# Designing a minibinder for an MmcQ/YjbR family protein

The target, an MmcQ/YjbR family DNA-binding protein from an Actinomycetota bacterium: MTASAADDEFWEAAAPLLERPGVTRSTMMGYPCLRLHGDFFASWDPHQHALVVKLDRKTVTALIEKGLGEPFAPSGRPFREWVSVQASARQSWPDRLDAAFDCAVERAATPSVKRAR

The starting binder, 94 residues long: HELTEEEEERRKLLLYNILFYALREFFDSIEEEIRRNGIRPEDYAAYYEESRPRYIARFQEEARRNGLPEVTEEEMDEAADMFLDEVDDLLEEQ

Backbone model:
């Protein structure tokens, strides 16, 4: 899979979200990502050739248990709030992106204590 | 001498790997320190800010050794956010 093909798949799925207020296209380490008011909530998983999205812990766990997503573990330890959804399940990407957007909206409604971290 | 698309992708993936492994190593050390010394939640933000130059320096040095471009501190901090939520969980478990 070439880098061009991966970018195309990501941006095709992301196109509807780019119309929403506060959502911007950006990159993280050269890979596509979506940000809401600067906080990223979706990106590309180059190791699994997959969409990776930020969701709450229970949802991540449930998706992995049901076989609907894979752990996102770029350094060997899975992240509890990120899940990788391989291109073989790309029909679900719009729903996963919508859920990640909703989580990002919820986070943005909270004062930004994480920047002080 | 221009890089091919394949060479650019390889370099990009290498930089990505270097960043995530450096962050993993750094956050492993923070988690160990919290467990060993019992850092209070109210003190964590200051501890993190005093410590973060260490991971930035480590990442930049490793990237330089591999002939890779420099990334901004902001880009590094955005990736670090993935790890910070899990440290918050550990602090709550204390």
């Amino acid at each position: 899979m070439t880098a061009s093909a991966a970018d195309d798949e990501f941006w095709e799925a992301a196109a509807p979200l780019l119309e929403r207020p506060g959502v911007t296209r950006s990159t993280m380490m050269g890979y596509p990502c979506l940000r809401l008011h600067g906080d990223f909530f979706a990106s590309w998983d180059p190791h699994q050739h997959a969409l990776v999205v930020k969701l709450d812990r229970k949802t991540v766990t449930a998706l992995i248990e049901k076989g609907l997503g894979e752990p996102f573990a770029p350094s060997g330890r899975p992240f509890r709030e990120w899940v990788s959804v391989q291109a073989s399940a790309r029909q679900s990407w719009p729903d996963r992106l919508d859920a990640a957007f909703d989580c990002a909206v919820e986070r943005a409604a909270t004062p930004s204590v994480k920047r002080a971290r | 001498h221009e890089l091919t698309e394949e060479e650019e992708e390889r370099r990009k993936l290498l930089l990505y790997n270097i960043l995530f492994y450096a962050l993993r190593e750094f956050f492993d050390s923070i988690e160990e320190e919290i467990r060993r010394n019992g850092i209070r939640p109210e003190d964590y933000a200051a501890y993190y800010e005093e410590s973060r130059p260490r991971y930035i320096a480590r990442f930049q040095e490793e990237a330089r050794r591999n002939g890779l471009p420099e990334v901004t501190e902001e880009e590094m901090d955005e990736a670090a956010d993935m790890f910070l939520d899990e440290v918050d969980d550990l602090l709550e478990e204390q």

The site combines a hydrophobic surface, including target M28, M29, Y31, F40, P74 and F79, with positive target side chains such as R35, K54, R57 and R77. The binder meets it mainly through helices 1 and 3. All structures and outcomes here are a computer model's predictions, not laboratory measurements.

Each variant is made from the running best and compared with it, beginning with the starting binder.

## Polar contacts along helices 1 and 3

What do L19D and D85K do to the binder? Together they are predicted to diminish binding sharply, and the variant has no reliable placement on the target. Binder L19 lay against target M29, and binder D85 formed a salt bridge with target K54. A charge beside methionine and a lysine facing lysine could each be costly.

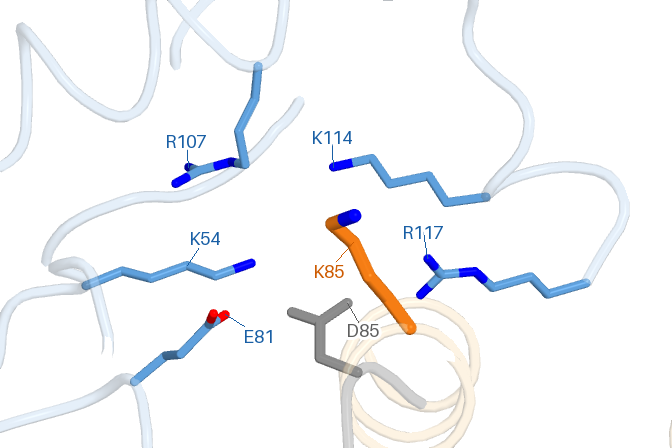
D85K near target K54 and E81, overlaid on the earlier pose, with the old side chain gray, the new one orange and target residues blue. Throughout, dashed lines are the polar contacts of just the one model drawn; a bond that most other predictions lack is treated as absent in the text.

How do N17A and D88L fare? The variant ranks far worse, and its position is uncertain. Alanine cannot make binder N17's hydrogen bond to target H47. Binder D88 had no consistent partner, so contacts say little about that change.

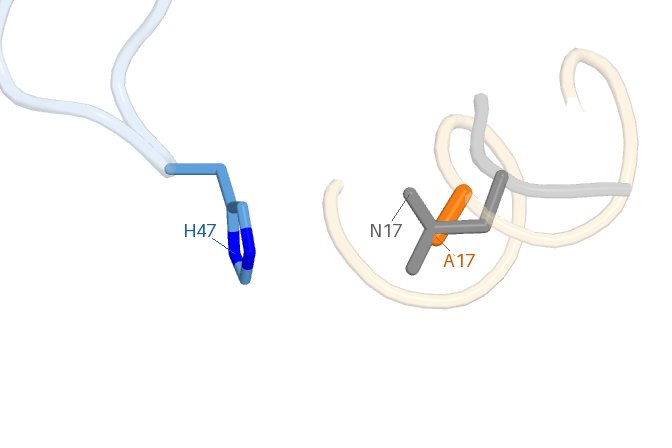
N17A beside target H47.

And N17S with D81G? This pair scores below the running best, although binder S17 keeps the bond to target H47. Binder D81 only grazed target K114, but glycine may destabilize helix 3. Binder E86 also switches its salt bridge from target R77 to R80.

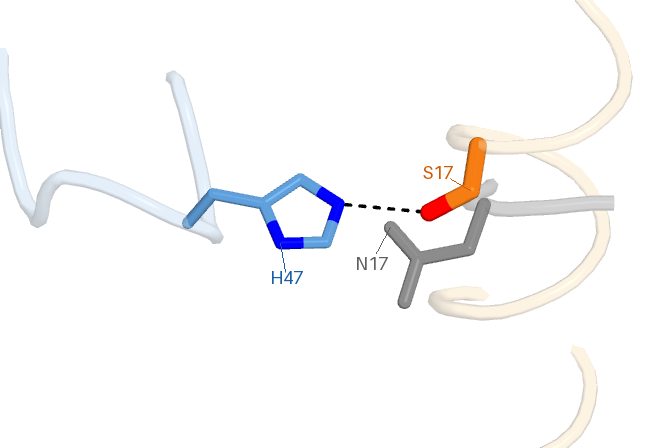
N17S with target H47.

What follows from K12Y and E78T? They are expected to hurt considerably. Binder Y12 reaches target D45 and H47 but gives up lysine's hydrogen bond to the target G30 backbone, while binder E9 and Y16 lose target Y31. Binder T78 reduces a salt bridge with target R35 to a hydrogen bond. The new contacts apparently do not repay these losses.

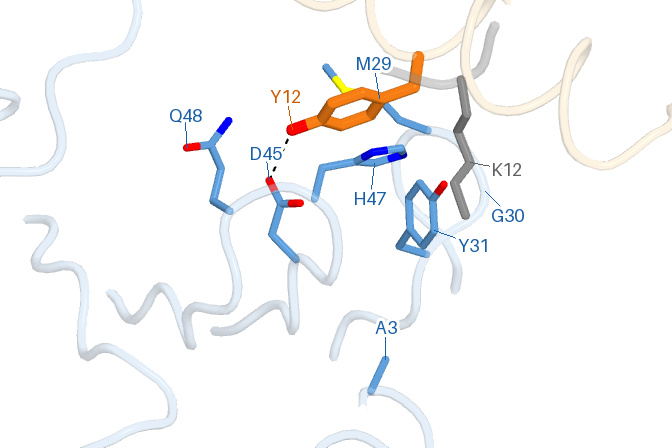
K12Y among target M29, G30, Y31, D45 and H47.

Where do E9K and L84S leave the design? It comes out behind in the prediction. Binder E9 hydrogen-bonded to target Y31, which the lysine hardly reaches. Binder S84 meets target K114, whereas leucine only brushed R117. The whole binder shifts, making either change hard to judge.

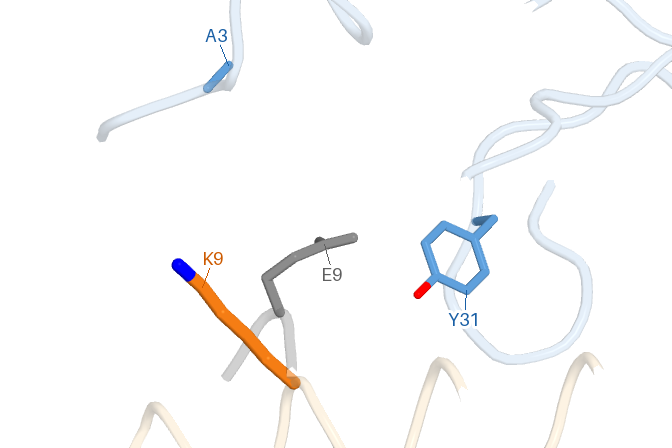
E9K near target A3 and Y31.

What about F59Y with D89Q? The variant scores far below the running best and has no dependable pose. Neutral glutamine cannot keep binder D89's salt bridge to target R57. Binder F59, in helix 2, scarcely met target M29, so its added hydroxyl might instead affect the binder's own packing.

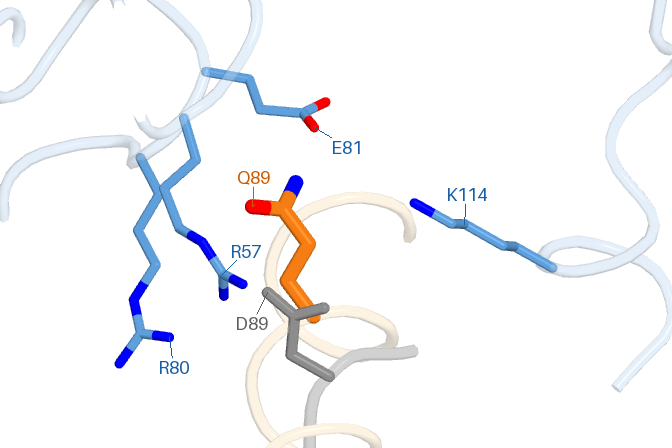
D89Q with target R57, R80, E81 and K114.

## The aromatic patch and the loop at target G30

How does the design respond to M82F and E92R? They are predicted to boost binding, and this variant becomes the running best. Binder M82 touched target F40, F72, F79 and W82; phenylalanine sits against M28, F40 and F79, where a rigid ring plausibly suits the aromatic neighbors. Binder 92, previously without a stable contact, now pairs with target E81, though near the positive K54 and R57. Neither change can be credited alone.

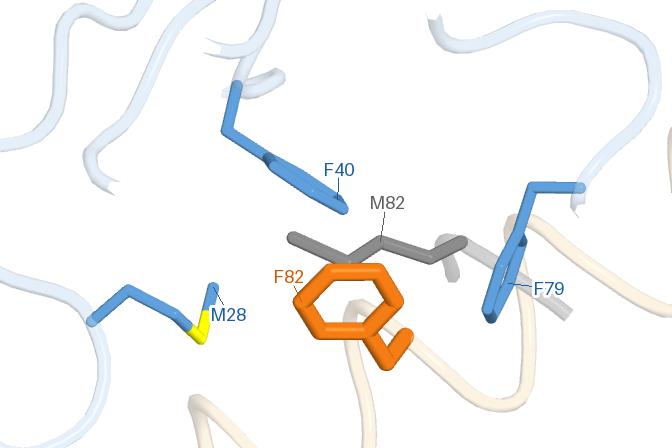
M82F against target M28, F40 and F79, with the old binder overlaid on the new pose.

What happens with L13D and F20S? The variant ranks far worse, with no trustworthy placement. Binder L13 rested on target P46 and H47, and binder F20 on target F72, P74 and F79. Small polar replacements probably leave these surfaces poorly covered.

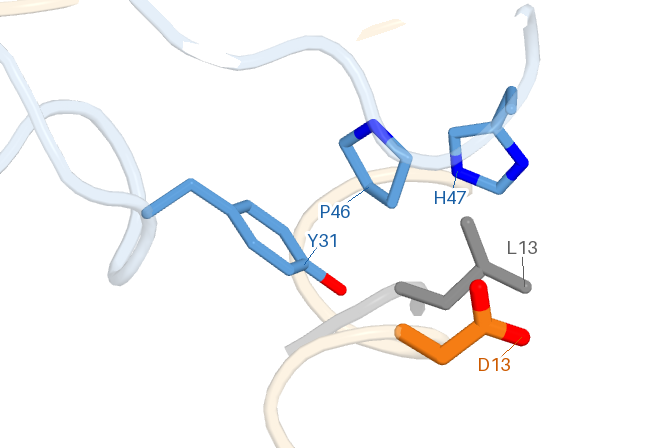
L13D beside target Y31, P46 and H47.

How do K12S and F20I compare? They too are expected to hurt greatly, and the pose is unresolved. Serine lacks binder K12's reach along target G30 and Y31. Isoleucine keeps binder 20 hydrophobic, but may not fill the space the ring occupied.

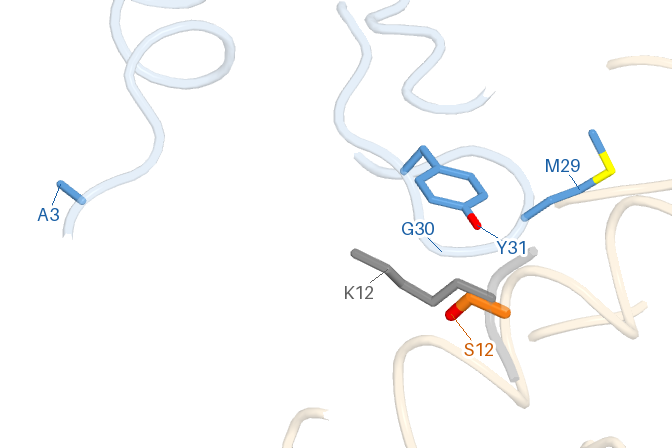
K12S near target M29, G30 and Y31.

What comes of K12R and F27L? The pair comes out ahead in the prediction and is carried forward with M82F and E92R. Binder R12 still lies along target G30 and Y31, adding hydrogen bonds to S4 and the G30 backbone and a salt bridge to D7. Arginine's branched tip can serve several partners at once. Binder L27 settles against target R77 and F79, where phenylalanine only skimmed R77, so either change may contribute.

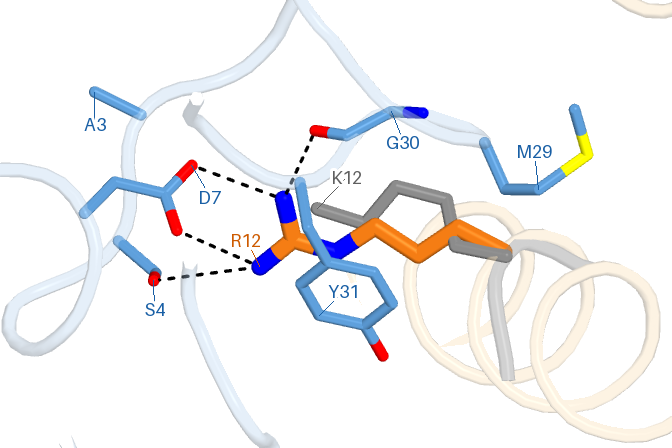
K12R with target S4, D7, G30 and Y31.

What is the effect of F20R and E75F? They are predicted to diminish binding substantially. Binder R20 keeps target P74 and meets H47 but leaves F72 and F79, suggesting that the aromatic patch suits a ring better than a charge. Binder 75 touches target M29 as either residue.

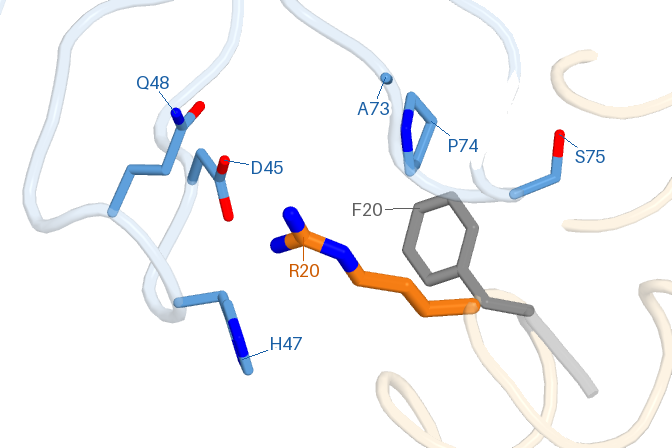
F20R near target H47, P74 and S75, with the old binder overlaid on the new pose.

## Around target M29 and the charged rim

Where do L19Y and E86Y rank? Far worse than the running best. Binder Y19 retains leucine's contacts with target M28 and M29. Binder Y86 stays against target F79 but loses glutamate's salt bridge to K54 and hydrogen bond to W82, the more visible cost.

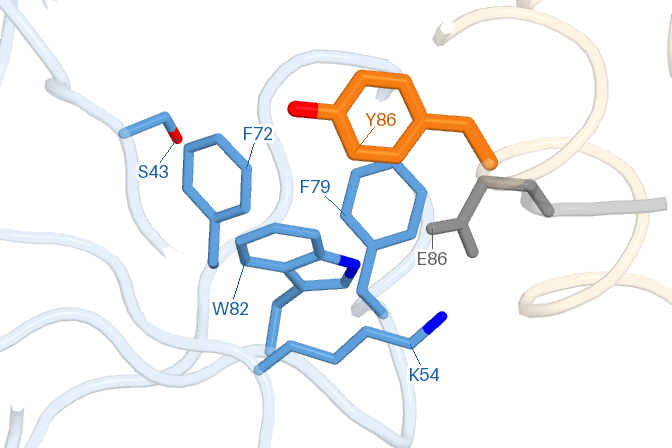
E86Y among target K54, F72, F79 and W82.

How about L15I and L84Y? The variant falls well behind in the prediction. Isoleucine, branched closer to the backbone, loses binder L15's contact with target M29. Binder 84 moves from target K114 to R115 and R117, and binder E49 loses its salt bridge to target R117, possibly displaced by the ring.

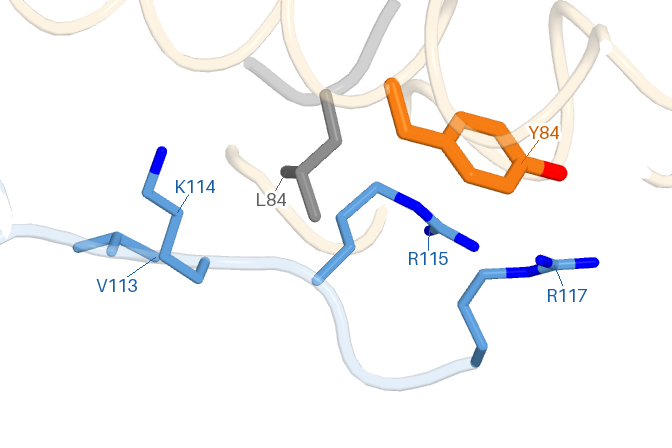
L84Y beside target K114, R115 and R117.

What do L19S and L23I bring? They are expected to hurt. Binder S19 keeps target M29 but loses M28, while binder 23 leaves target F79 for M29. The two leucines seem to cover the hydrophobic surface more fully.

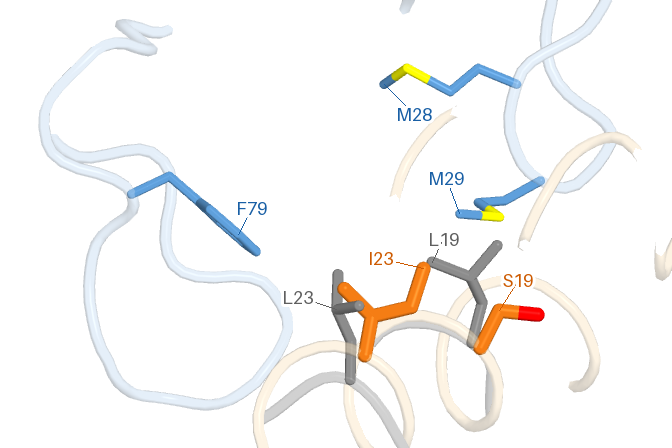
L19S and L23I with target M28, M29 and F79.

And Y21R with E78Q? This variant scores below the running best. Binder 21 has little contact with target S75 either way, and binder Q78 keeps the hydrogen bonds to target T27 and the M29 backbone. Some packing on target T27 and binder E49's salt bridge disappear, but the contacts offer no clear explanation.

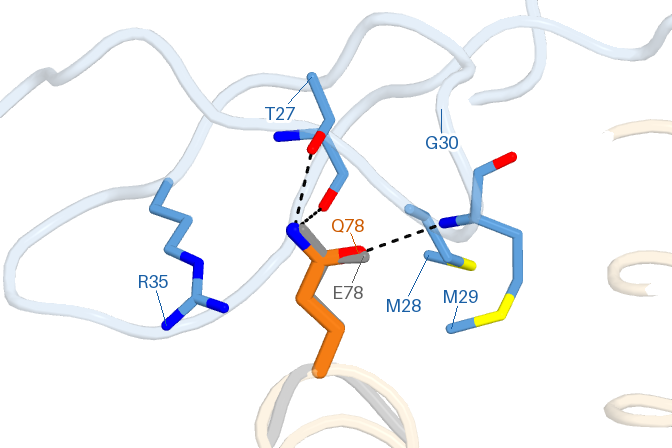
E78Q near target T27, M29 and R35.

## Target S4, D7 and D39 and their neighbors

How does the binder fare with R12L and F59Q? It ranks far worse and finds no convincing pose. Leucine can make none of binder R12's polar bonds to target S4, D7 and G30. Glutamine also removes binder F59's ring, which in the running best rests on target M29.

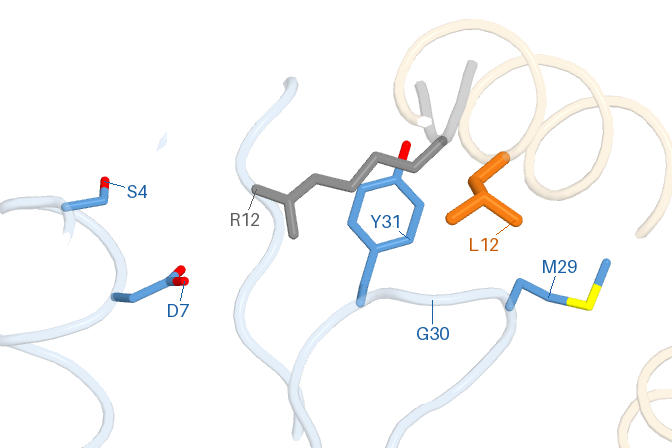
R12L with target S4, D7, G30 and Y31.

What does L19N do alongside D85K? The pair is predicted to diminish binding markedly. Binder N19 loses target M28. Binder K85 replaces a like-charge approach to target D39 with a salt bridge, but gives up aspartate's bonds to target K114 and the F40 backbone. Binder R12's polar bonds vanish too, so one repaired charge pairing appears insufficient.

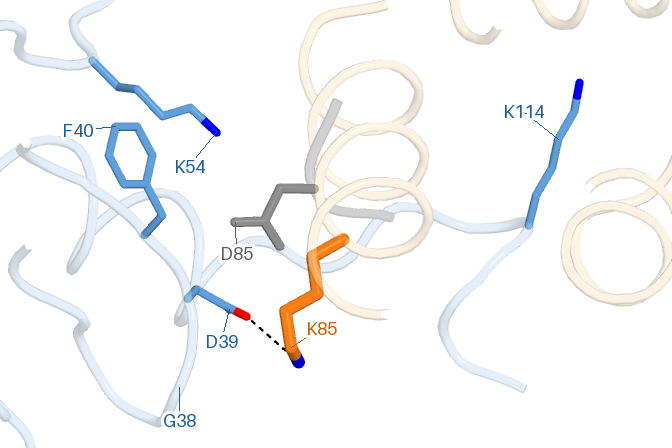
D85K among target D39, F40, K54 and K114.

What results from R12K and E31N? The variant scores far below the running best. Binder K12 stays along target G30 and Y31 without arginine's polar bonds, suggesting that positive charge alone is not enough. Binder N31 also loses glutamate's salt bridge to target R77, so the cost may be shared.

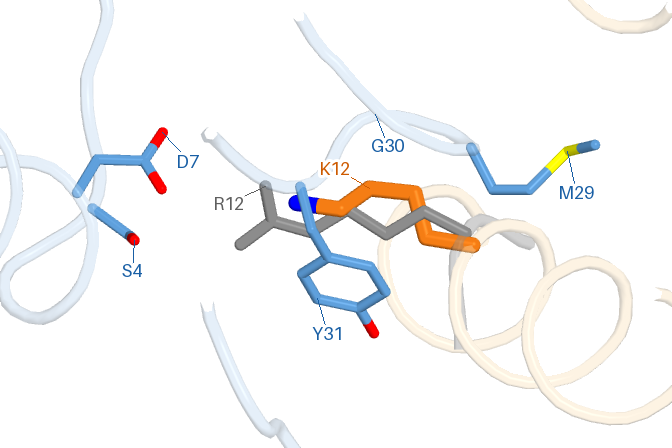
R12K near target S4, D7, G30 and Y31.

## What the target wants from a binder

The best design carries K12R, F27L, M82F and E92R, and ranks far better than the start, with a confidently predicted interface: HELTEEEEERRRLLLYNILFYALREFLDSIEEEIRRNGIRPEDYAAYYEESRPRYIARFQEEARRNGLPEVTEEEMDEAADFFLDEVDDLLREQ

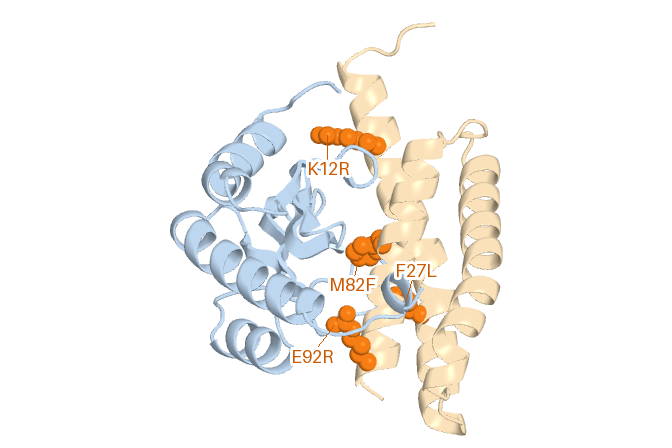
The whole final complex, with the target pale blue, the binder pale orange and side chains that differ from the start as orange spheres.

Because changes came in pairs, single-position preferences are inferences. The predictions favor a hydrophobic center: phenylalanines at binder 20 and 82 against the target's aromatic patch, and leucines at binder 13, 15, 19, 23 and 27 covering target P46, M29, M28 and F79.

Around it, they favor arginine at binder 12 for target S4, D7 and G30, and a hydrogen-bonding side chain at binder 17 for target H47. Binder R92 ends up hydrogen-bonded to target T110 and the R107 backbone. Acidic side chains suit the positive rim: binder 28 and 31 pair with target R77, binder 81 with target R35, binder 85 with target K114, and binder 86 and 89 with target K54.

The predictions argue against polar or charged replacements in the hydrophobic center, removing the rim's salt bridges, and assuming that isoleucine can stand in for leucine or lysine for arginine.